Scientist: The target is a CoA-binding domain-containing protein: MERDSCTDDDIRKIYTLKNIAVVGMSKNPDKAAHYVPRYLIDNGFNVIPVNPTATEILGRKCYPTLLDVPDTVDIVDVFRPSDQVLQVIEESVKIKPKVIWLQEGIHNLEAEDVARKAGIPIVVFNRCMLAEHQRLF

The starting nanobody, numbered sequentially along its chain, is: DVQLVESGGGLVQPGGSLRLSCAASESIDSDDFSAWYRQGPGEQRELVAVILPSGKTYYADSVKGRFTISRDNAKNMVYLLMSNLRPEDTAVYYCNRFTIPPWGQGTQVTVSS

Backbone model:
Amino acid sequence: MERDSCTDDDIRKIYTLKNIAVVGMSKNPDKAAHYVPRYLIDNGFNVIPVNPTATEILGRKCYPTLLDVPDTVDIVDVFRPSDQVLQVIEESVKIKPKVIWLQEGIHNLEAEDVARKAGIPIVVFNRCMLAEHQRLF
Amino acid sequence: DVQLVESGGGLVQPGGSLRLSCAASESIDSDDFSAWYRQGPGEQRELVAVILPSGKTYYADSVKGRFTISRDNAKNMVYLLMSNLRPEDTAVYYCNRFTIPPWGQGTQVTVSS
């Protein structure tokens, strides 16, 4: 699976954005959808869990959908299967994040074009936010 | 708070050119993600062009080949060079930087014969 064309400097700049909605965040500590957001919390990011099956994750209110999130969202961090990515982008349009970040193993060939046409300028894909943060900081 | 100020708009004939400029009210990080958006009458604001810290660029299909986003890091400026302008390019143009949340007032571009 290919990766986006962002350089290390592009990725470093993305980490200056602090408000991260995590779509598909998990309560299961053995899942990347749990321990990656936990790492982000520990490193000073404002993590907002989004999962229709939970009301709270890691001591933070969990919202059923992106549309229910009342906070400013800079990054939508996606832990959903690749065939659900376009739906997540469509839900993101109204909250107007600057970045869609598709976690490791997640990609959709139309995602960049769909996001940009909807006013979301940057799609990062097939990268882990924990791994990239450790590598660059 | 830092504000972005767009300039360089105006009335131009079809086929004409304009260069839009985006300045910040205070000194800011020159290597930010920067973008131009536009909003036509009765329309939603749409993304026109993006320039990444690396210098890589993206363009909306409607302007590809006609518009060029660039920046001058020494002057902390972002530009949109618009060539071969068409009536459908008529809009208020806004610049945006990822680290500066407020929108500016924009600059009006009117393409009319």
């Amino acid at each position: 699976m290919e990766r986006d064309s962002c350089t290390d400097d592009d990725i470093r700049k993305i980490y200056t954005l602090k408000n991260i909605a995590v779509v598909g965040m998990s309560k299961n500590p053995d899942k990347a959808a749990h321990y990656v957001p936990r790492y982000l919390i520990d490193n000073g990011f404002n993590v907002i869990p989004v999962n229709p099956t939970a009301t709270e994750i890691l001591g933070r209110k969990c919202y059923p959908t992106l549309l229910d999130v009342p906070d400013t969202v800079d990054i939508v961090d996606v832990f959903r299967p690749s065939d659900q990515v376009l739906q997540v982008i469509e839900e993101s349009v109204k909250i107007k994040p600057k970045v869609i970040w598709l976690q490791e193993g997640i990609h959709n060939l139309e995602a960049e074009d769909v996001a940009r046409k909807a006013g979301i300028p940057i799609v990062v894909f097939n990268r882990c936010m924990l791994a990239e943060h450790q590598r660059l900081f | 708070d830092v504000q972005l100020v767009e300039s360089g708009g105006g009335l131009v004939q079809p086929g004409g050119s304009l260069r839009l400029s985006c300045a910040a009210s205070e000194s800011i990080d020159s290597d930010d993600f920067s973008a131009w958006y536009r909003q036509g009458p009765g329309e939603q604001r749409e993304l026109v062009a993006v320039i990444l810290p690396s210098g890589k660029t993206y363009y909306a299909d409607s302007v590809k080949g006609r518009f060029t986003i660039s920046r001058d890091n020494a002057k902390n400026m972002v530009y949109l060079l618009m060539s071969n302008l068409r009536p459908e390019d008529t809009a208020v143009y806004y610049c945006n930087r990822f680290t500066i949340p407020p929108w500016g007032q924009g600059t009006q571009v009117t393409v009319s014969s």

Colleague: All the structures and binding effects here are computed predictions, not laboratory measurements.

Scientist: The first step changes the binder's aspartate 32 to tyrosine, serine 54 to arginine and phenylalanine 98 to glutamine. Is complex formation favoured or disfavoured?

Colleague: Strongly disfavoured, by prediction. In the starting design, Ser54 hydrogen-bonds to target Asp10, Phe98 lies against target Leu17, Lys98, Pro121 and Ile122, and Asp32 grazes target Lys13. The variant cannot be placed reliably, and no one mutation can be blamed.

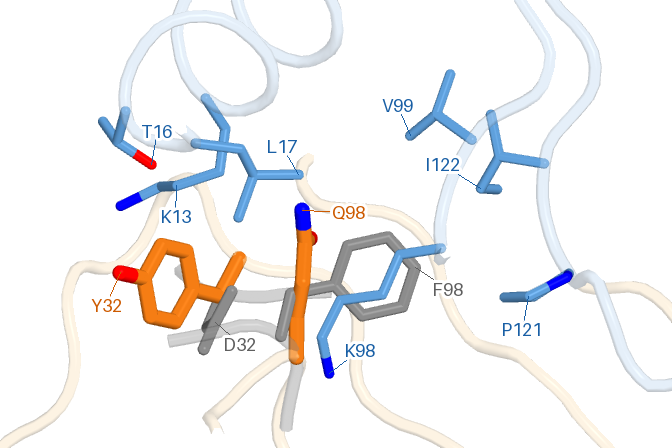
Phenylalanine 98 to glutamine and aspartate 32 to tyrosine, overlaid on the earlier pose, with old side chains gray, new ones orange and target residues, including Lys13 and Lys98, blue. In every panel, a dashed line is a polar contact in that particular model; the text goes by what most predictions agree on, which may be fewer bonds.

Scientist: How would you describe the impact of serine 54 to isoleucine alone?

Colleague: Very negative for predicted binding. Ser54 touches target Thr7 and hydrogen-bonds to target Asp10 through both backbone and side chain. Isoleucine has no hydroxyl and adds bulk, either of which might explain why no dependable pose emerges.

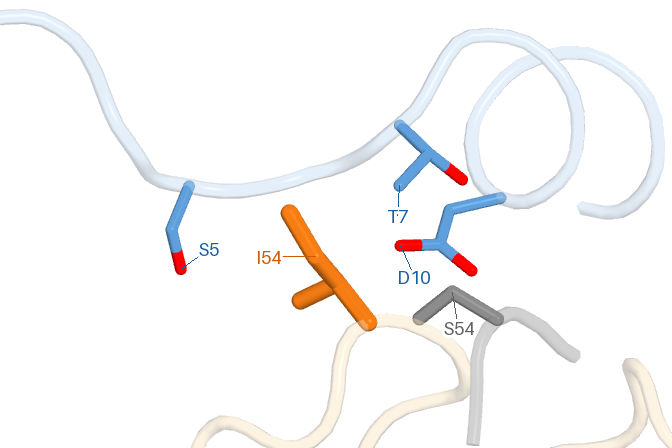
Serine 54 to isoleucine, beside target Ser5, Thr7 and Asp10.

Scientist: Is the phenylalanine 33 to serine variant going to bind worse?

Colleague: Yes, it is predicted to be far worse, with no clear placement. This CDR1 ring rests against target Asp10, Lys13, Ile14 and Ile122. Small, polar serine probably leaves that partly hydrophobic surface uncovered.

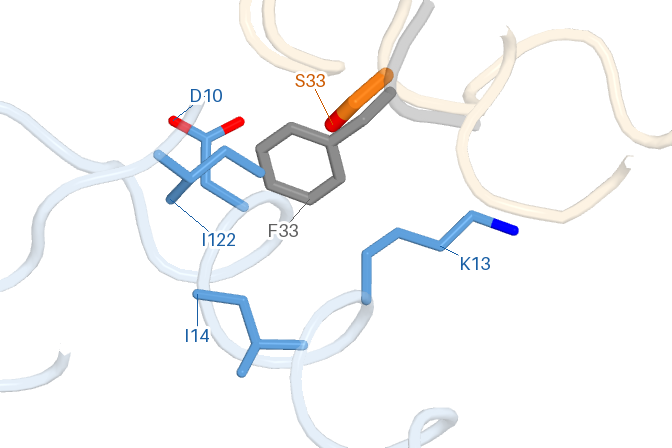
Phenylalanine 33 to serine, with target Asp10, Lys13, Ile14 and Ile122.

Scientist: Does tyrosine 58 to glutamine favour or disfavour the complex?

Colleague: It heavily disfavours the modelled complex. Tyr58, in CDR2, leans on target Arg116, and aromatic rings generally pair well with arginine's flat, charged end. Losing that pairing may be why the pose becomes uncertain.

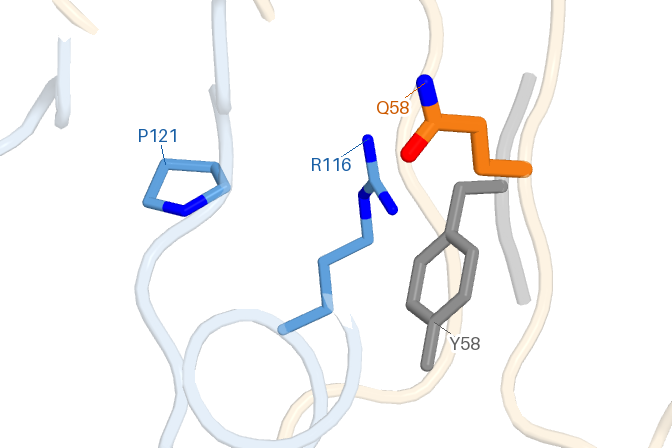
Tyrosine 58 to glutamine, near target Arg116 and Pro121.

Scientist: What impact does phenylalanine 98 to tyrosine have?

Colleague: A sharply negative one on expected binding. Phe98, in CDR3, meets the largely nonpolar patch around target Leu17, Pro121 and Ile122, and makes a backbone hydrogen bond to target Lys98. Tyrosine adds only a hydroxyl, yet no reliable pose remains, suggesting little tolerance for extra length or polarity.

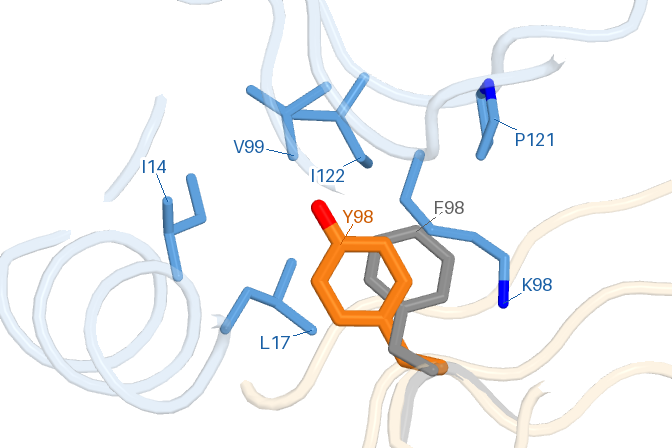
Phenylalanine 98 to tyrosine, among target Ile14, Leu17, Pro121 and Ile122.

Scientist: Will binding be worse with proline 53 to aspartate, tyrosine 58 to glutamine and phenylalanine 98 to tyrosine together?

Colleague: Yes, far worse in the prediction, with the pose unresolved. Two of these already do badly alone. Pro53 touches target Asp10 and Lys13, so aspartate there might also be repelled by the former.

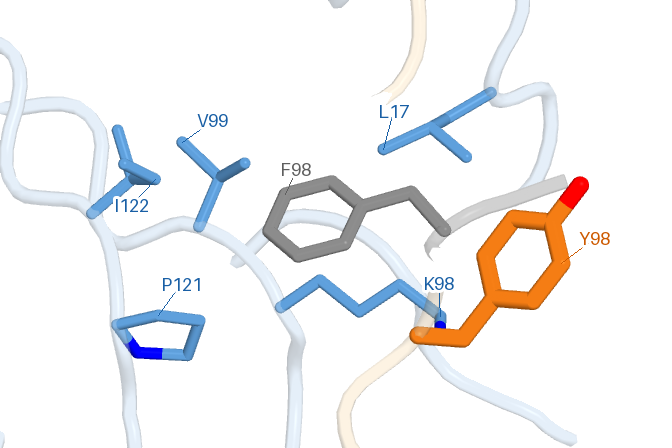
Phenylalanine 98 to tyrosine, overlaid on the earlier pose near target Leu17, Lys98 and Ile122.

Scientist: Is complex formation favoured by tyrosine 58 to leucine?

Colleague: It is predicted to be disfavoured, though less than with glutamine. Leucine gives up the contact with target Arg116 and only brushes target Pro121 and Ile122. A new hydrogen bond from binder Lys56 to target Ser5 apparently doesn't compensate.

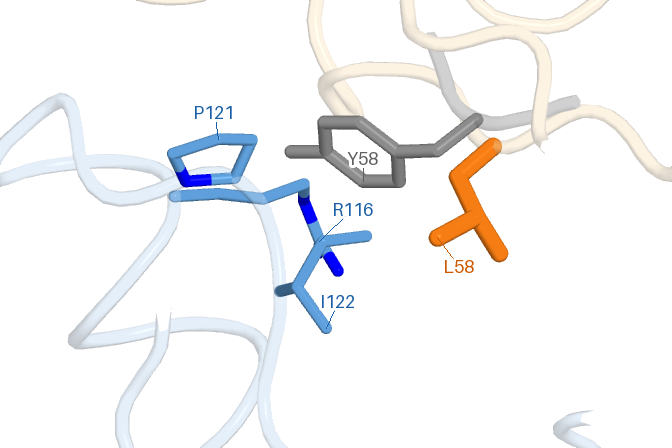
Tyrosine 58 to leucine, with target Arg116, Pro121 and Ile122.

Scientist: How would you describe the impact of phenylalanine 33 to aspartate, leucine 52 to arginine and phenylalanine 98 to asparagine?

Colleague: Severely negative, as computed, with no trustworthy pose. All three original side chains touch target Ile122, and Leu52, like Phe33, also meets target Asp10. Making them all polar plausibly dismantles a hydrophobic cluster.

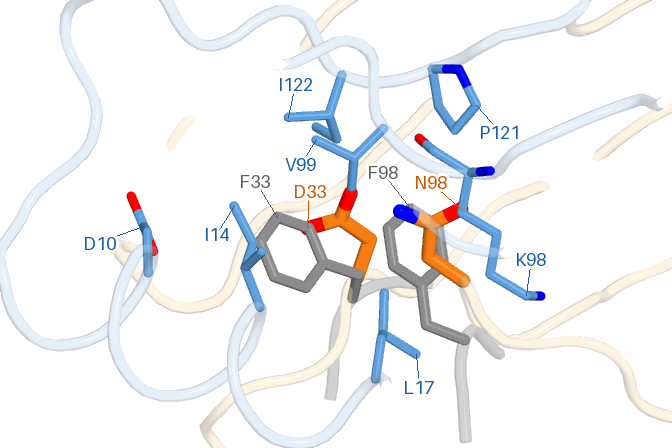
Phenylalanine 98 to asparagine and phenylalanine 33 to aspartate, overlaid on the earlier pose near target Asp10, Ile14 and Ile122.

Scientist: Is a variant with tyrosine 58 to histidine, asparagine 96 to phenylalanine and phenylalanine 98 to tryptophan going to bind worse?

Colleague: Yes, weaker binding is predicted. Phenylalanine cannot reproduce Asn96's hydrogen bond to target Lys98, histidine offers target Arg116 a smaller ring, and tryptophan may crowd the nonpolar patch. With the placement uncertain, these remain possibilities.

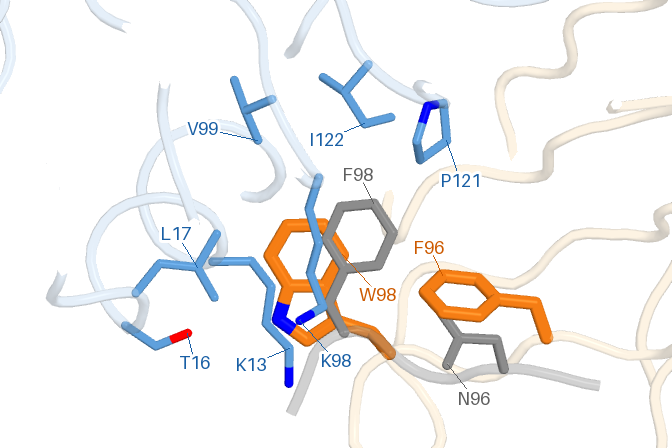
Phenylalanine 98 to tryptophan and asparagine 96 to phenylalanine, near target Leu17, Lys98 and Pro121.

Scientist: Is the complex favoured or disfavoured by tyrosine 58 to glutamate?

Colleague: Disfavoured, the prediction says. Glutamate could in principle form a salt bridge with target Arg116, but it hardly reaches it. Although binder Leu47 gains contact with target Gly119, an opposite charge seems a poor substitute for tyrosine's broad face.

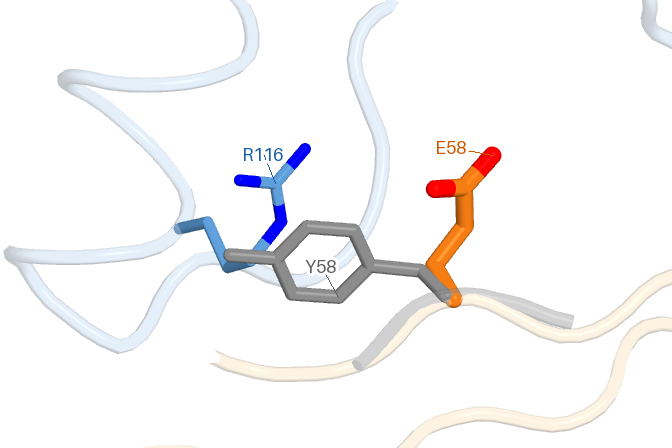
Tyrosine 58 to glutamate, beside target Arg116.

Scientist: What is the impact of leucine 52 to isoleucine, tyrosine 58 to arginine and phenylalanine 98 to tyrosine?

Colleague: Strongly negative for modelled binding, so the starting design remains the current lead. No pose is dependable. Tyr98 is already harmful alone, Arg58 would face a like charge in target Arg116, and Ile52 may fit differently against target Asp10 and Ile122.

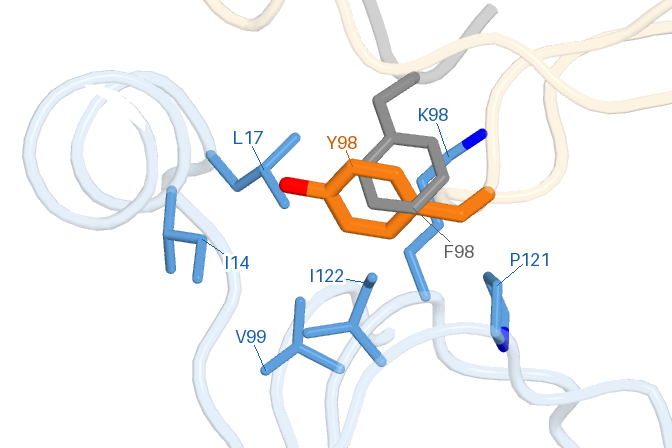
Phenylalanine 98 to tyrosine, overlaid on the earlier pose among target Ile14, Leu17 and Pro121.

Scientist: Is the proline 53 to valine variant going to bind worse?

Colleague: No, it is predicted to bind better, and it becomes the current lead. Proline rests against target Asp10 and Lys13; valine keeps the lysine contact and makes a backbone hydrogen bond to the aspartate. The likely reason is that valine has the backbone NH that proline lacks. Binder Asp31 also gains a backbone hydrogen bond to target Lys13.

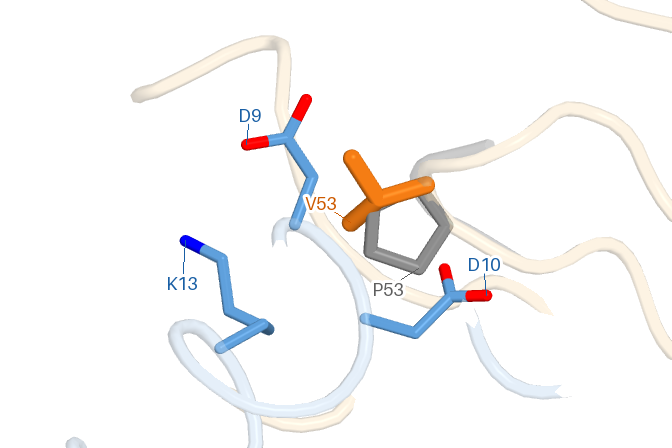
Proline 53 to valine, with target Asp9, Asp10 and Lys13.

Scientist: On that lead, do aspartate 29 to lysine, aspartate 32 to glutamine and serine 54 to aspartate favour complex formation?

Colleague: They greatly disfavour it in the prediction, leaving no settled pose. Asp29 forms a salt bridge with target Lys13, which Asp32 just skims, and Ser54 bonds to target Asp10. Lys29 and Asp54 would each face a like charge, so repulsion is a reasonable inference.

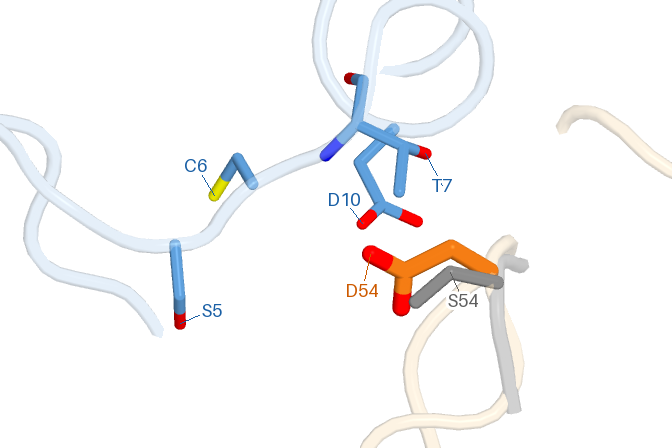
Serine 54 to aspartate, overlaid on the earlier pose beside target Thr7 and Asp10.

Scientist: How would you describe the impact of aspartate 31 to valine, leucine 52 to alanine and serine 54 to glycine?

Colleague: Positive for predicted binding, and all three join Val53 in the current lead. Val31 and Gly54 keep their backbone hydrogen bonds to target Lys13 and Asp10 respectively, though serine's side-chain bond goes. Ala52 leaves target Ile122 and scarcely meets Asp10.

Meanwhile, binder Val53 settles against target Asp10, and binder Phe98 reaches target Val99. Target Lys13 trades its salt bridge with binder Asp29 for a hydrogen bond with Ser30. Smaller side chains may let CDR2 sit more snugly, but no single mutation can take the credit.

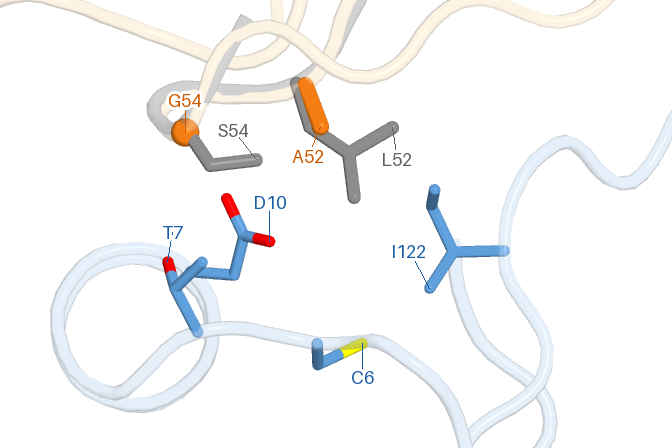
Serine 54 to glycine and leucine 52 to alanine, near target Thr7, Asp10 and Ile122.

Scientist: Will the threonine 57 to isoleucine variant bind worse?

Colleague: No, about equally by prediction, so it isn't kept. Neither residue has a lasting contact with the target. Target Lys13 switches back from binder Ser30 to Asp29, apparently an even trade.

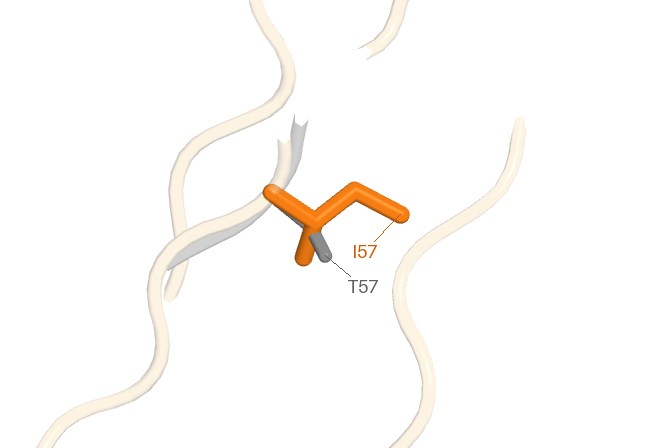
Threonine 57 to isoleucine, with no target residue near enough to draw.

Scientist: Is complex formation favoured or disfavoured by arginine 97 to serine?

Colleague: Strongly disfavoured, as modelled, and the binder sits differently. Arg97 only grazes target Lys98, and serine makes no consistent contact, so direct contacts don't explain so large a loss. Perhaps the arginine supports the shape of CDR3.

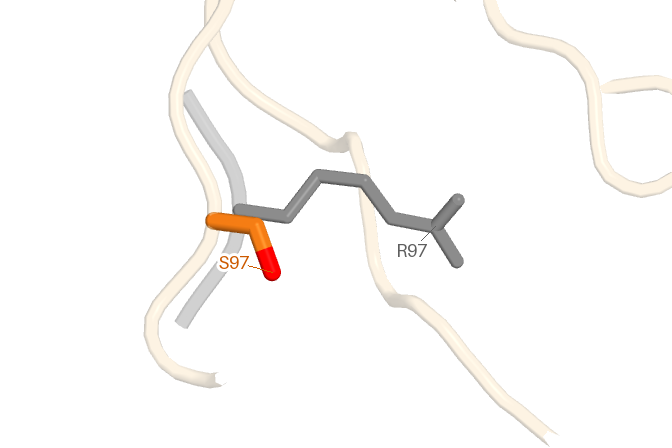
Arginine 97 to serine, with the old binder overlaid on the new pose and no target residue near enough to draw.

Scientist: What impact do valine 50 to glycine, glycine 54 to tryptophan and phenylalanine 98 to methionine have?

Colleague: A very negative one on expected binding, with no reliable placement. Gly50 lacks the side chain that meets target Pro121, Trp54 may crowd the backbone bond to target Asp10, and Met98 puts a flexible chain on the nonpolar patch. Their effects can't be separated.

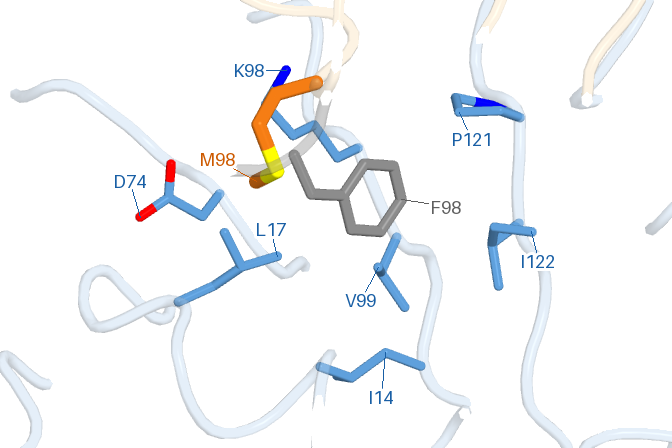
Phenylalanine 98 to methionine, overlaid on the earlier pose near target Leu17, Val99, Pro121 and Ile122.

Scientist: Is a variant with glycine 55 to aspartate, lysine 56 to serine and phenylalanine 98 to valine going to bind worse?

Colleague: No, better according to the prediction, making it the current lead. Val98 keeps target Lys98, Pro121 and Ile122 while releasing Leu17 and Val99. Ser56 loses lysine's hydrogen bond to target Ser5, and position 55 has no stable contact before or after.

Elsewhere, binder Asp29 regains its salt bridge with target Lys13, binder Asp32 rests against that lysine, and binder Leu47 meets target Gly119. The hydrogen bonds from binder Ser30 and Asn96 disappear. With such mixed changes, the contacts don't single out a cause.

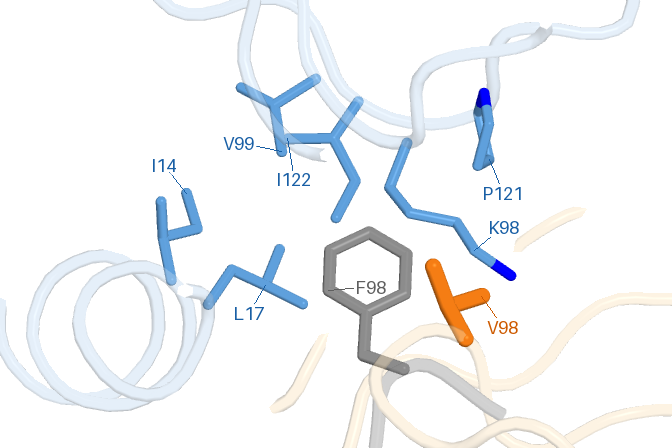
Phenylalanine 98 to valine, among target Leu17, Lys98, Pro121 and Ile122.

Scientist: Which design is best overall?

Colleague: That one, which is predicted to bind far better than the start. It carries Val31, Ala52, Val53, Gly54, Asp55, Ser56 and Val98: DVQLVESGGGLVQPGGSLRLSCAASESIDSVDFSAWYRQGPGEQRELVAVIAVGDSTYYADSVKGRFTISRDNAKNMVYLLMSNLRPEDTAVYYCNRVTIPPWGQGTQVTVSS

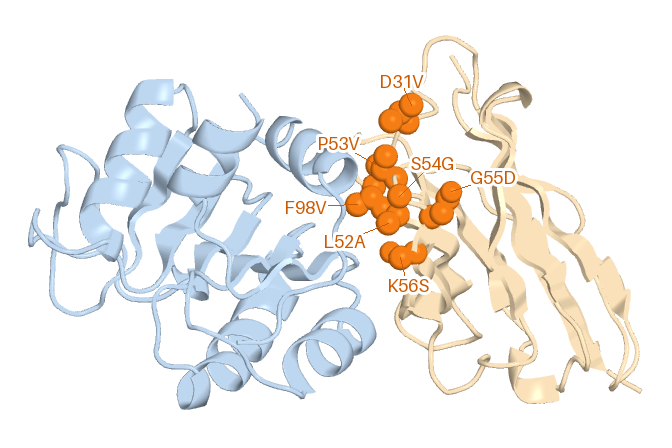
The whole final complex, with the target pale blue, the binder pale orange and side chains that differ from the start as orange spheres.

Scientist: So what does this target want from a binder?

Colleague: The predictions favour nonpolar cover for target Ile14, Pro121 and Ile122, supplied by binder Phe33, Leu47, Val50 and position 98, with Tyr37 hydrogen-bonding to the backbone of target Gly119. Phenylalanine suits binder position 98, as does valine alongside its companion mutations. Against target Arg116, binder Tyr58 does better than every replacement tried.

They also favour a CDR2 backbone that can hydrogen-bond to target Asp10, with valine rather than proline at 53 and a small residue at 54. Target Lys13 pairs with the binder's acidic Asp29 and the backbone at 31.

On the binder, they argue against serine at 33 or 97, tyrosine at 98 and bulk at 54. Placing like charges opposite target Asp10, Lys13 or Arg116 also looks unfavourable, though that evidence comes only from combined mutations.